Scientist: The target is a PerC family transcriptional regulator from Erwiniaceae.

Target sequence: MNNSLNPEFLAWREAHIRWRALMVKYRRLCRRPDVPVTTIVACMTATEQAKSACQRLKCPAVNKDTA

Starting minibinder: MSEEEKEEKKRELEKIKEKLYDEQEGLRKALLDSLERLVEILEKSGIFSRKEILFILKIFQEILDKLDKIIDKMMEKVEEAFSQ

This is the structural model for those sequences.
């Protein structure tokens, strides 16, 4: 049975996806002239917080079932 | 090295790493809080364009990226010291 559902890996993947999504949102907000700068700063803060969460989760453990 | 010494060394490594991450988080929060206040001042002044304020955000983001890289290198060095 494959253990690809390792909780540590899933936690890292969720954090990584969230961080990437916020990076994309930040770039889009910066290009829109109608977006208040305070909204952009808030998005930058959320992006940096998501990045921090991703950093605190170590690289996912390698599956050792094939050992 | 005894089993107790190995476990104590591992605990020391983990404490150092946790403290480095805590300091990184503190610096990140301080920089972002300062950026928020700076942007408010610049907007209220009416002197600075949106483009100029966005440039400031870019500079702060570059500073945050460098902070992260420095912390990453410190983490690598700490781990290397422990692996001996």
């Amino acid at each position: 049975m494959n253990n690809s559902l390792n909780p540590e890996f899933l936690a890292w993947r969720e954090a990584h996806i969230r961080w990437r999504a916020l990076m994309v949102k930040y770039r889009r907000l910066c290009r829109r002239p109608d977006v208040p700068v305070t909204t952009i700063v808030a998005c930058m803060t959320a992006t940096e917080q998501a990045k921090s969460a991703c950093q605190r989760l170590k690289c996912p453990a390698v599956n050792k079932d094939t050992a | 090295m005894s089993e107790e010494e190995k476990e104590e060394k591992k605990r020391e490594l983990e404490k150092i790493k946790e403290k480095l991450y805590d300091e990184q988080e503190g610096l990140r929060k301080a920089l972002l809080d300062s950026l928020e206040r700076l942007v408010e001042i610049l907007e209220k002044s009416g002197i600075f364009s949106r483009k100029e304020i966005l440039f400031i955000l870019k500079i702060f983001q570059e500073i945050l990226d460098k902070l992260d890289k420095i912390i990453d290198k410190m983490m690598e060095k700490v781990e290397e010291a422990f692996s001996q």

Colleague: Nothing here is measured in an assay; every structure and every effect on binding is a model's prediction.

Scientist: Would ordering Ile59→Arg give me a better binder?

Colleague: No, a predicted equivalent, so the starting design remains the parent, our best so far. Neither side chain at this position on the binder's second helix holds a contact with the target.

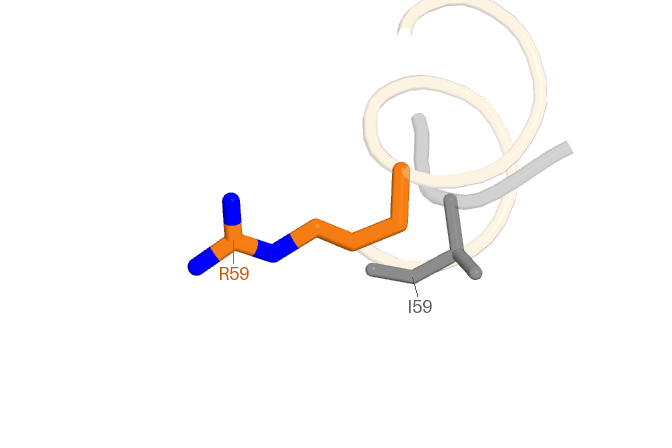
Ile59→Arg, with the old side chain gray and the new one orange; target residues, blue in these close-ups, are too distant to appear. In every panel, a dashed line is a polar contact in that particular model; the discussion ignores those that don't recur across predictions.

Scientist: Does Leu54→Ile hurt binding?

Colleague: No, predicted binding is essentially unchanged. On the second helix, leucine grazes the target's Cys30 and Ile40, while isoleucine rests against Ile40. The similar hydrophobic shapes seem interchangeable here.

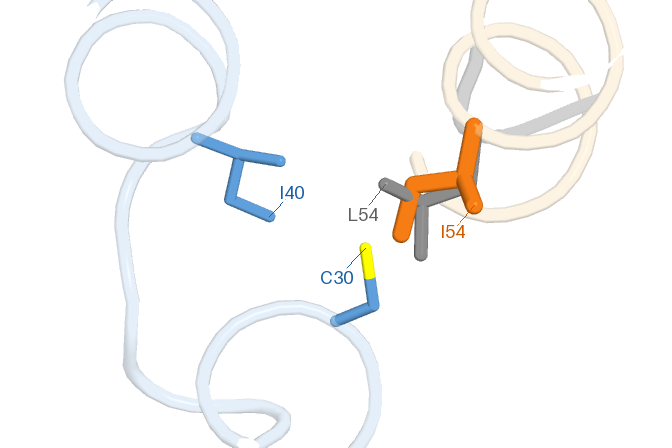
Leu54→Ile beside target Cys30 and Ile40.

Scientist: True or false: Tyr21→His would cost some binding.

Colleague: False; the model has binding retained. Tyrosine, on the first helix, lies against the target's Arg56. The smaller histidine lets go, suggesting that this contact contributes little.

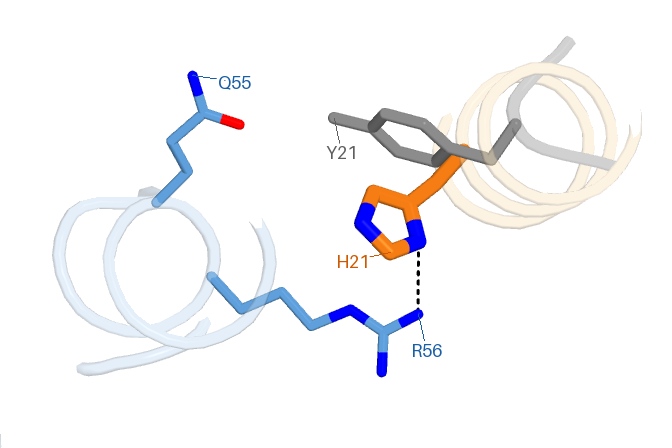
Tyr21→His beside target Gln55 and Arg56.

Scientist: Would Val39→Glu make a better binder?

Colleague: No, an equivalent one is predicted. Both side chains reach from the first helix to the target's Val37 and Val41. Glutamate's carbon stem may substitute for valine while its charge stays in water.

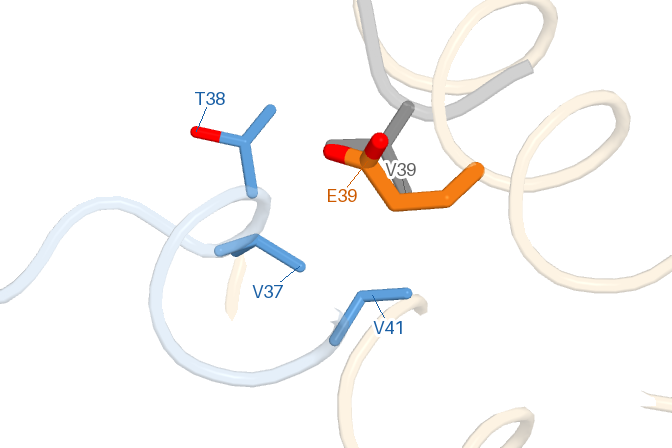
Val39→Glu beside target Val37, Thr38 and Val41.

Scientist: Does Phe60→Glu weaken binding?

Colleague: No, computed binding stays about level. The second-helix phenylalanine only brushes the target's Met44. Glutamate makes fuller contact with it, to no evident benefit.

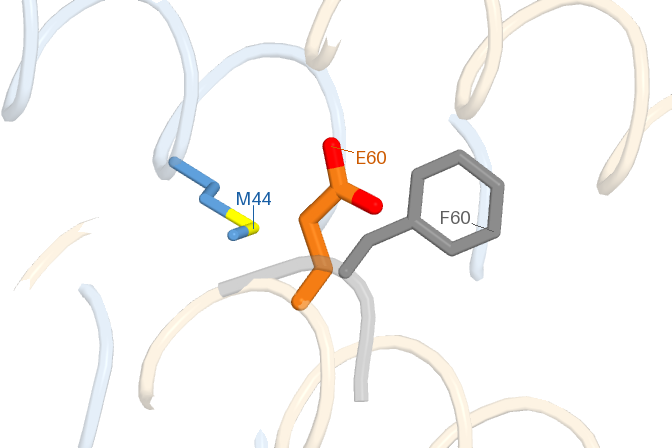
Phe60→Glu beside target Met44.

Scientist: True or false: Leu32→Lys would give up some binding.

Colleague: True, with a large predicted loss. Leucine, on the first helix, nestles against the target's Met44, Thr45 and Glu48; lysine keeps only Thr45. The binder's Leu57 also loses target Val37 and Ile40. A charge probably suits this hydrophobic seat poorly, even with an acid nearby.

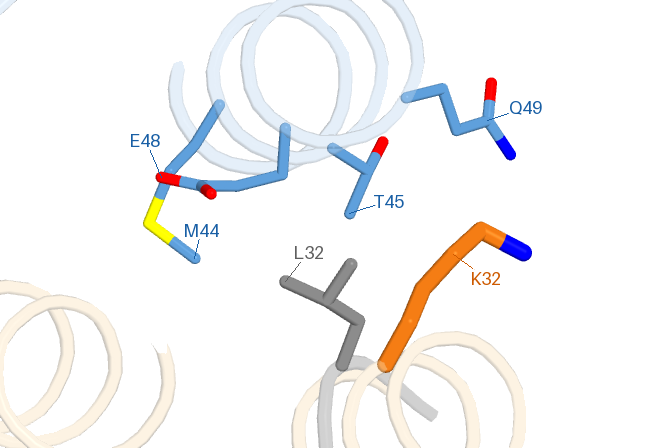
Leu32→Lys beside target Met44, Thr45, Glu48 and Gln49.

Scientist: Would ordering Arg28→Trp get me a better binder?

Colleague: No, a far worse one by prediction. The first-helix arginine forms a salt bridge with the target's Glu48, hydrogen-bonds to Gln55 and leans on Ser52. Tryptophan may be too bulky and nonpolar for that patch, but its modelled placement is too uncertain to read contacts from.

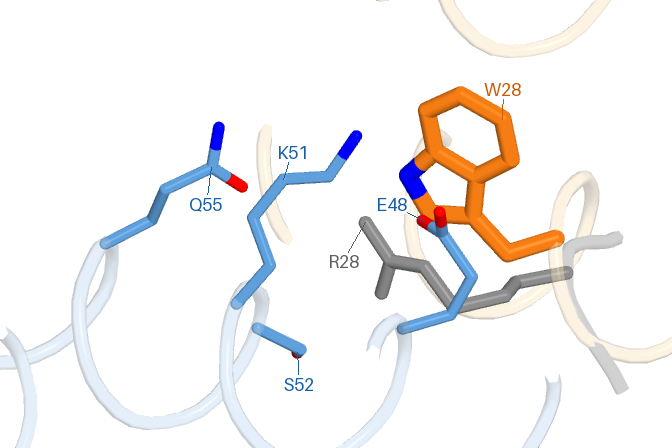
Arg28→Trp beside target Glu48, Lys51, Ser52 and Gln55.

Scientist: Does Ile53→Gln hurt binding?

Colleague: No, it is predicted to help, and this design becomes the parent. Both second-helix side chains sit against the target's Val37, and the binder's Leu35 now reaches target Val41. Glutamine may suit a partly exposed spot, though the contacts don't clearly explain the gain.

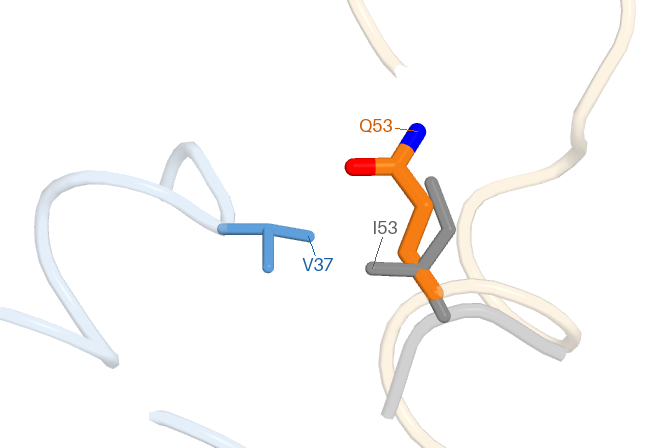
Ile53→Gln beside target Val37.

Scientist: True or false: Glu18→Gly would cost this new parent some binding.

Colleague: False; it is expected to hold. This first-helix position only skims the target's Arg56 before and after, so there seems little to lose.

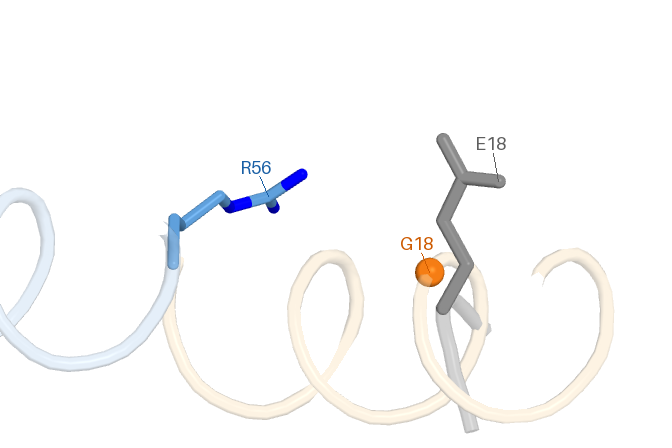
Glu18→Gly beside target Arg56.

Scientist: Would Arg50→Gly be a better binder to order?

Colleague: No, it is predicted to be much worse. From the second helix, arginine hydrogen-bonds to the backbone of the target's Arg32 and Val35 and lies against Pro33. Glycine hardly reaches even Val37, and the binder's Val39 and Leu57 lose target Val41. New contacts with target Tyr26 and Ser52 apparently cannot replace that grip on the loop.

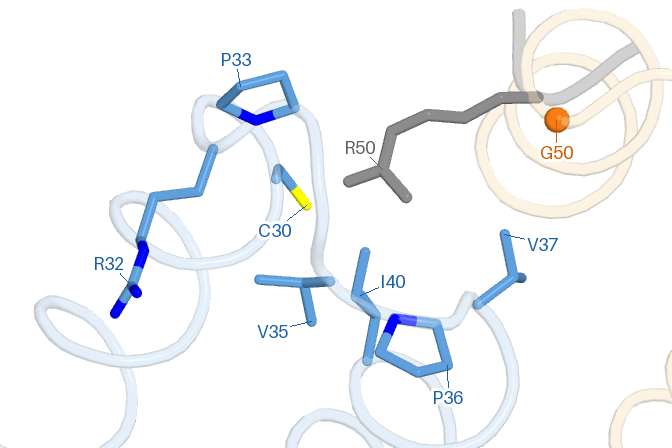
Arg50→Gly beside target Arg32, Pro33, Val35 and Val37.

Scientist: Does Arg28→Gln harm binding?

Colleague: No, it is essentially unchanged in the model. Glutamine trades the salt bridge to target Glu48 and the bond to Gln55 for hydrogen bonds to Glu48 and Ser52. It also removes a positive charge near target Lys51. A neutral polar partner appears sufficient.

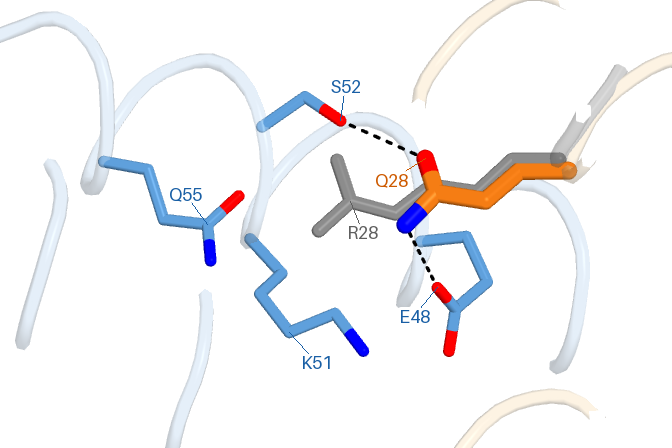
Arg28→Gln beside target Glu48, Lys51, Ser52 and Gln55.

Scientist: True or false: Glu40→Thr would sacrifice some binding.

Colleague: False; predicted binding is retained. Either first-helix side chain makes only glancing contact with the target's Thr38.

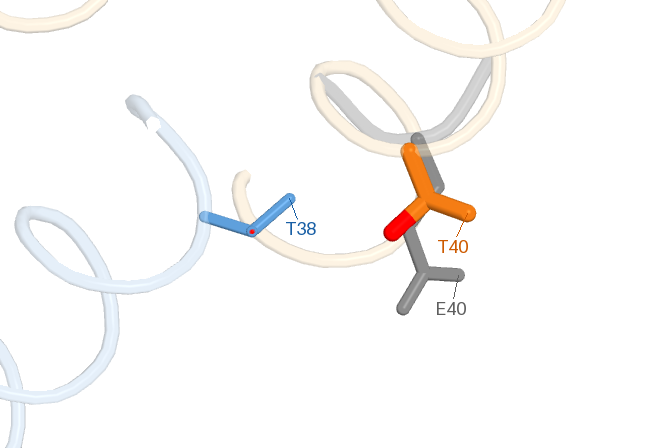
Glu40→Thr beside target Thr38.

Scientist: Would ordering Arg28→Lys improve on the parent?

Colleague: Yes, it is a better binder by prediction and becomes the parent, keeping Gln53. Lysine preserves the salt bridge to target Glu48 but gives up Ser52 and Gln55, while the binder's Glu25 settles against Ser52. Its charge is no longer close to target Lys51, so it may keep arginine's attraction with less repulsion.

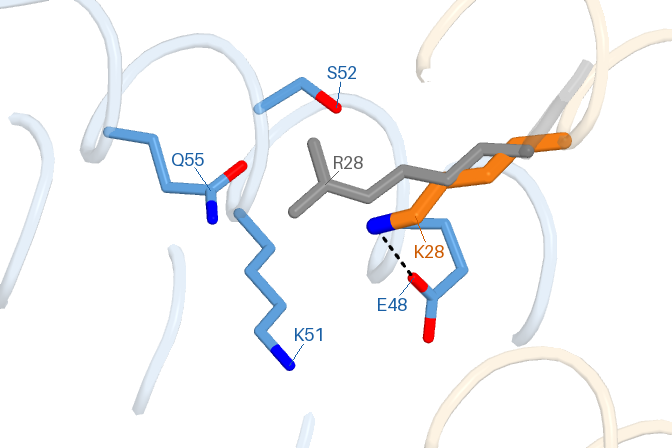
Arg28→Lys beside target Glu48, Lys51, Ser52 and Gln55.

Scientist: Does Phe60→Met hurt binding?

Colleague: No, the prediction barely moves. Methionine fits more closely against the target's Met44 than phenylalanine does, but as with glutamate, the added contact brings no clear gain.

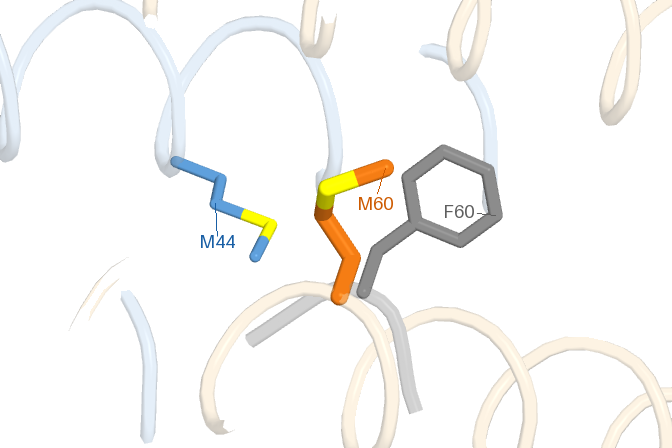
Phe60→Met beside target Met44.

Scientist: True or false: Glu14→Met would cost some binding.

Colleague: False; modelled binding holds. Neither residue at this first-helix position engages the target steadily, so the added hydrophobic surface has no partner.

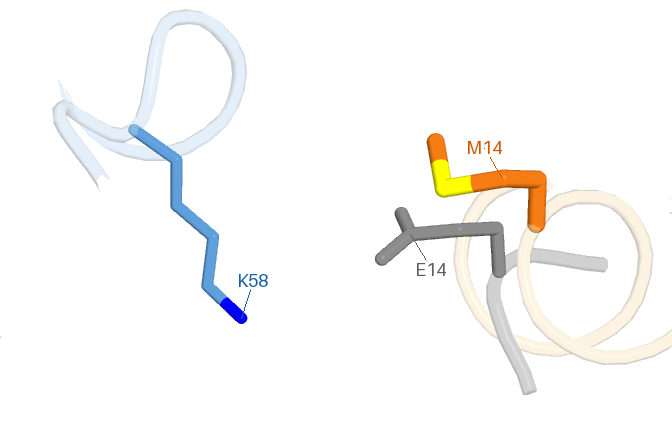
Glu14→Met with target Lys58.

Scientist: Would Arg50→Val give me a better binder?

Colleague: No, a worse one is predicted. Valine merely grazes the target's Val37, and the binder's Val39 again loses target Val41. Like glycine, it has no side-chain donors for the backbone of target Arg32 and Val35, which probably explains both losses.

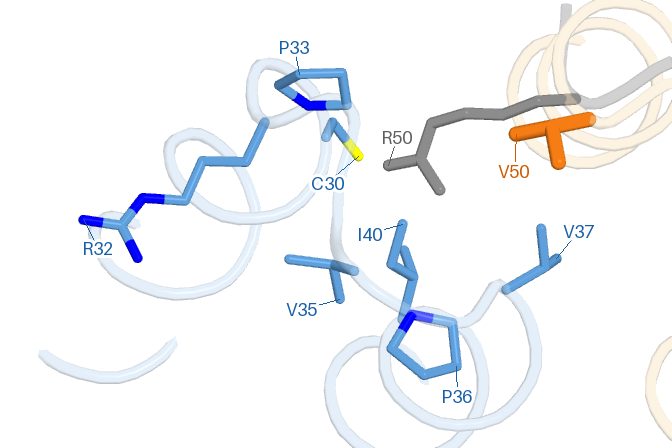
Arg50→Val beside target Arg32, Pro33, Val35 and Val37.

Scientist: Does Glu25→Ala weaken binding?

Colleague: No, computed binding is about the same. The first-helix glutamate touches target Ser52 and forms a salt bridge with Arg56; alanine does neither. The binder's Tyr21 gains a backbone hydrogen bond with Arg56, which may compensate, and exposed salt bridges are often worth little.

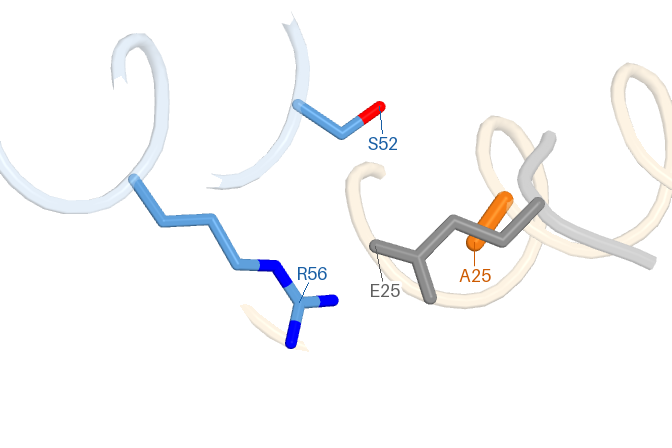
Glu25→Ala beside target Ser52 and Arg56.

Scientist: True or false: Leu57→Glu would lose some binding.

Colleague: True, and the predicted loss is large. The second-helix leucine fits against the target's Val37, Ile40 and Val41. Glutamate shifts to Tyr26 and Met44, hydrogen-bonding to the tyrosine. That bond probably cannot repay abandoning the hydrophobic patch and bringing a charge into the interface.

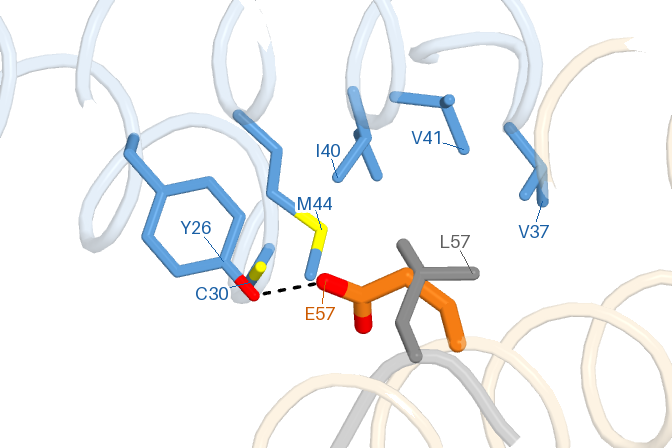
Leu57→Glu beside target Tyr26, Val37, Ile40, Val41 and Met44.

Scientist: Would ordering Asp72→Val give me a better binder?

Colleague: No, a predicted equivalent. The second-helix aspartate scarcely meets the target's Gln55, and valine has no lasting contact, so the position seems peripheral.

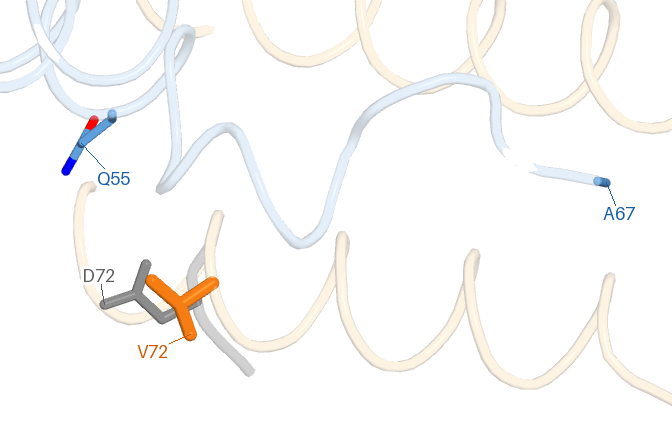
Asp72→Val with target Gln55 and Ala67.

Scientist: Which design comes out best?

Colleague: The one carrying Arg28→Lys/Ile53→Gln. It is predicted to bind far better than the start, with a confidently modelled interface.

Its sequence: MSEEEKEEKKRELEKIKEKLYDEQEGLKKALLDSLERLVEILEKSGIFSRKEQLFILKIFQEILDKLDKIIDKMMEKVEEAFSQ

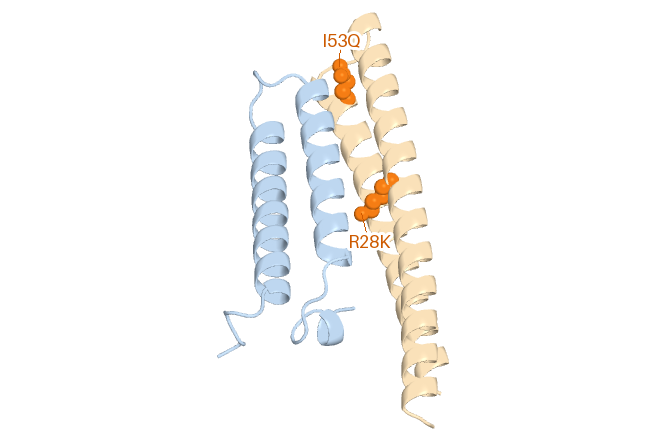
The final complex, with the target pale blue, the binder pale orange and the side chains that differ from the start as orange spheres.

Scientist: So what does this target want from a binder?

Colleague: The predictions favor a hydrophobic center with well-placed polar partners around it. Binder Leu32 and Leu57 cover the target's helical face from Val37 to Thr45, and the charged replacement at each is very costly. Leu35 joins them, though no step changes it. Binder position 50 favors arginine, whose long side chain can hydrogen-bond to the target's loop backbone; avoid short replacements such as glycine or valine.

Facing target Glu48, binder position 28 favors a slender polar side chain: lysine does best, arginine and glutamine serve, and tryptophan is one to avoid. Beside target Val37, binder position 53 favors glutamine over isoleucine.

Binder Glu18, Tyr21, Asp22 and Glu25 surround target Arg56 in the final model, but single changes at 18, 21 and 25 leave predicted binding about level, as do those at 39, 54 and 60. The predictions favor protecting the central leucines and the loop-binding arginine over adding contacts at the edges.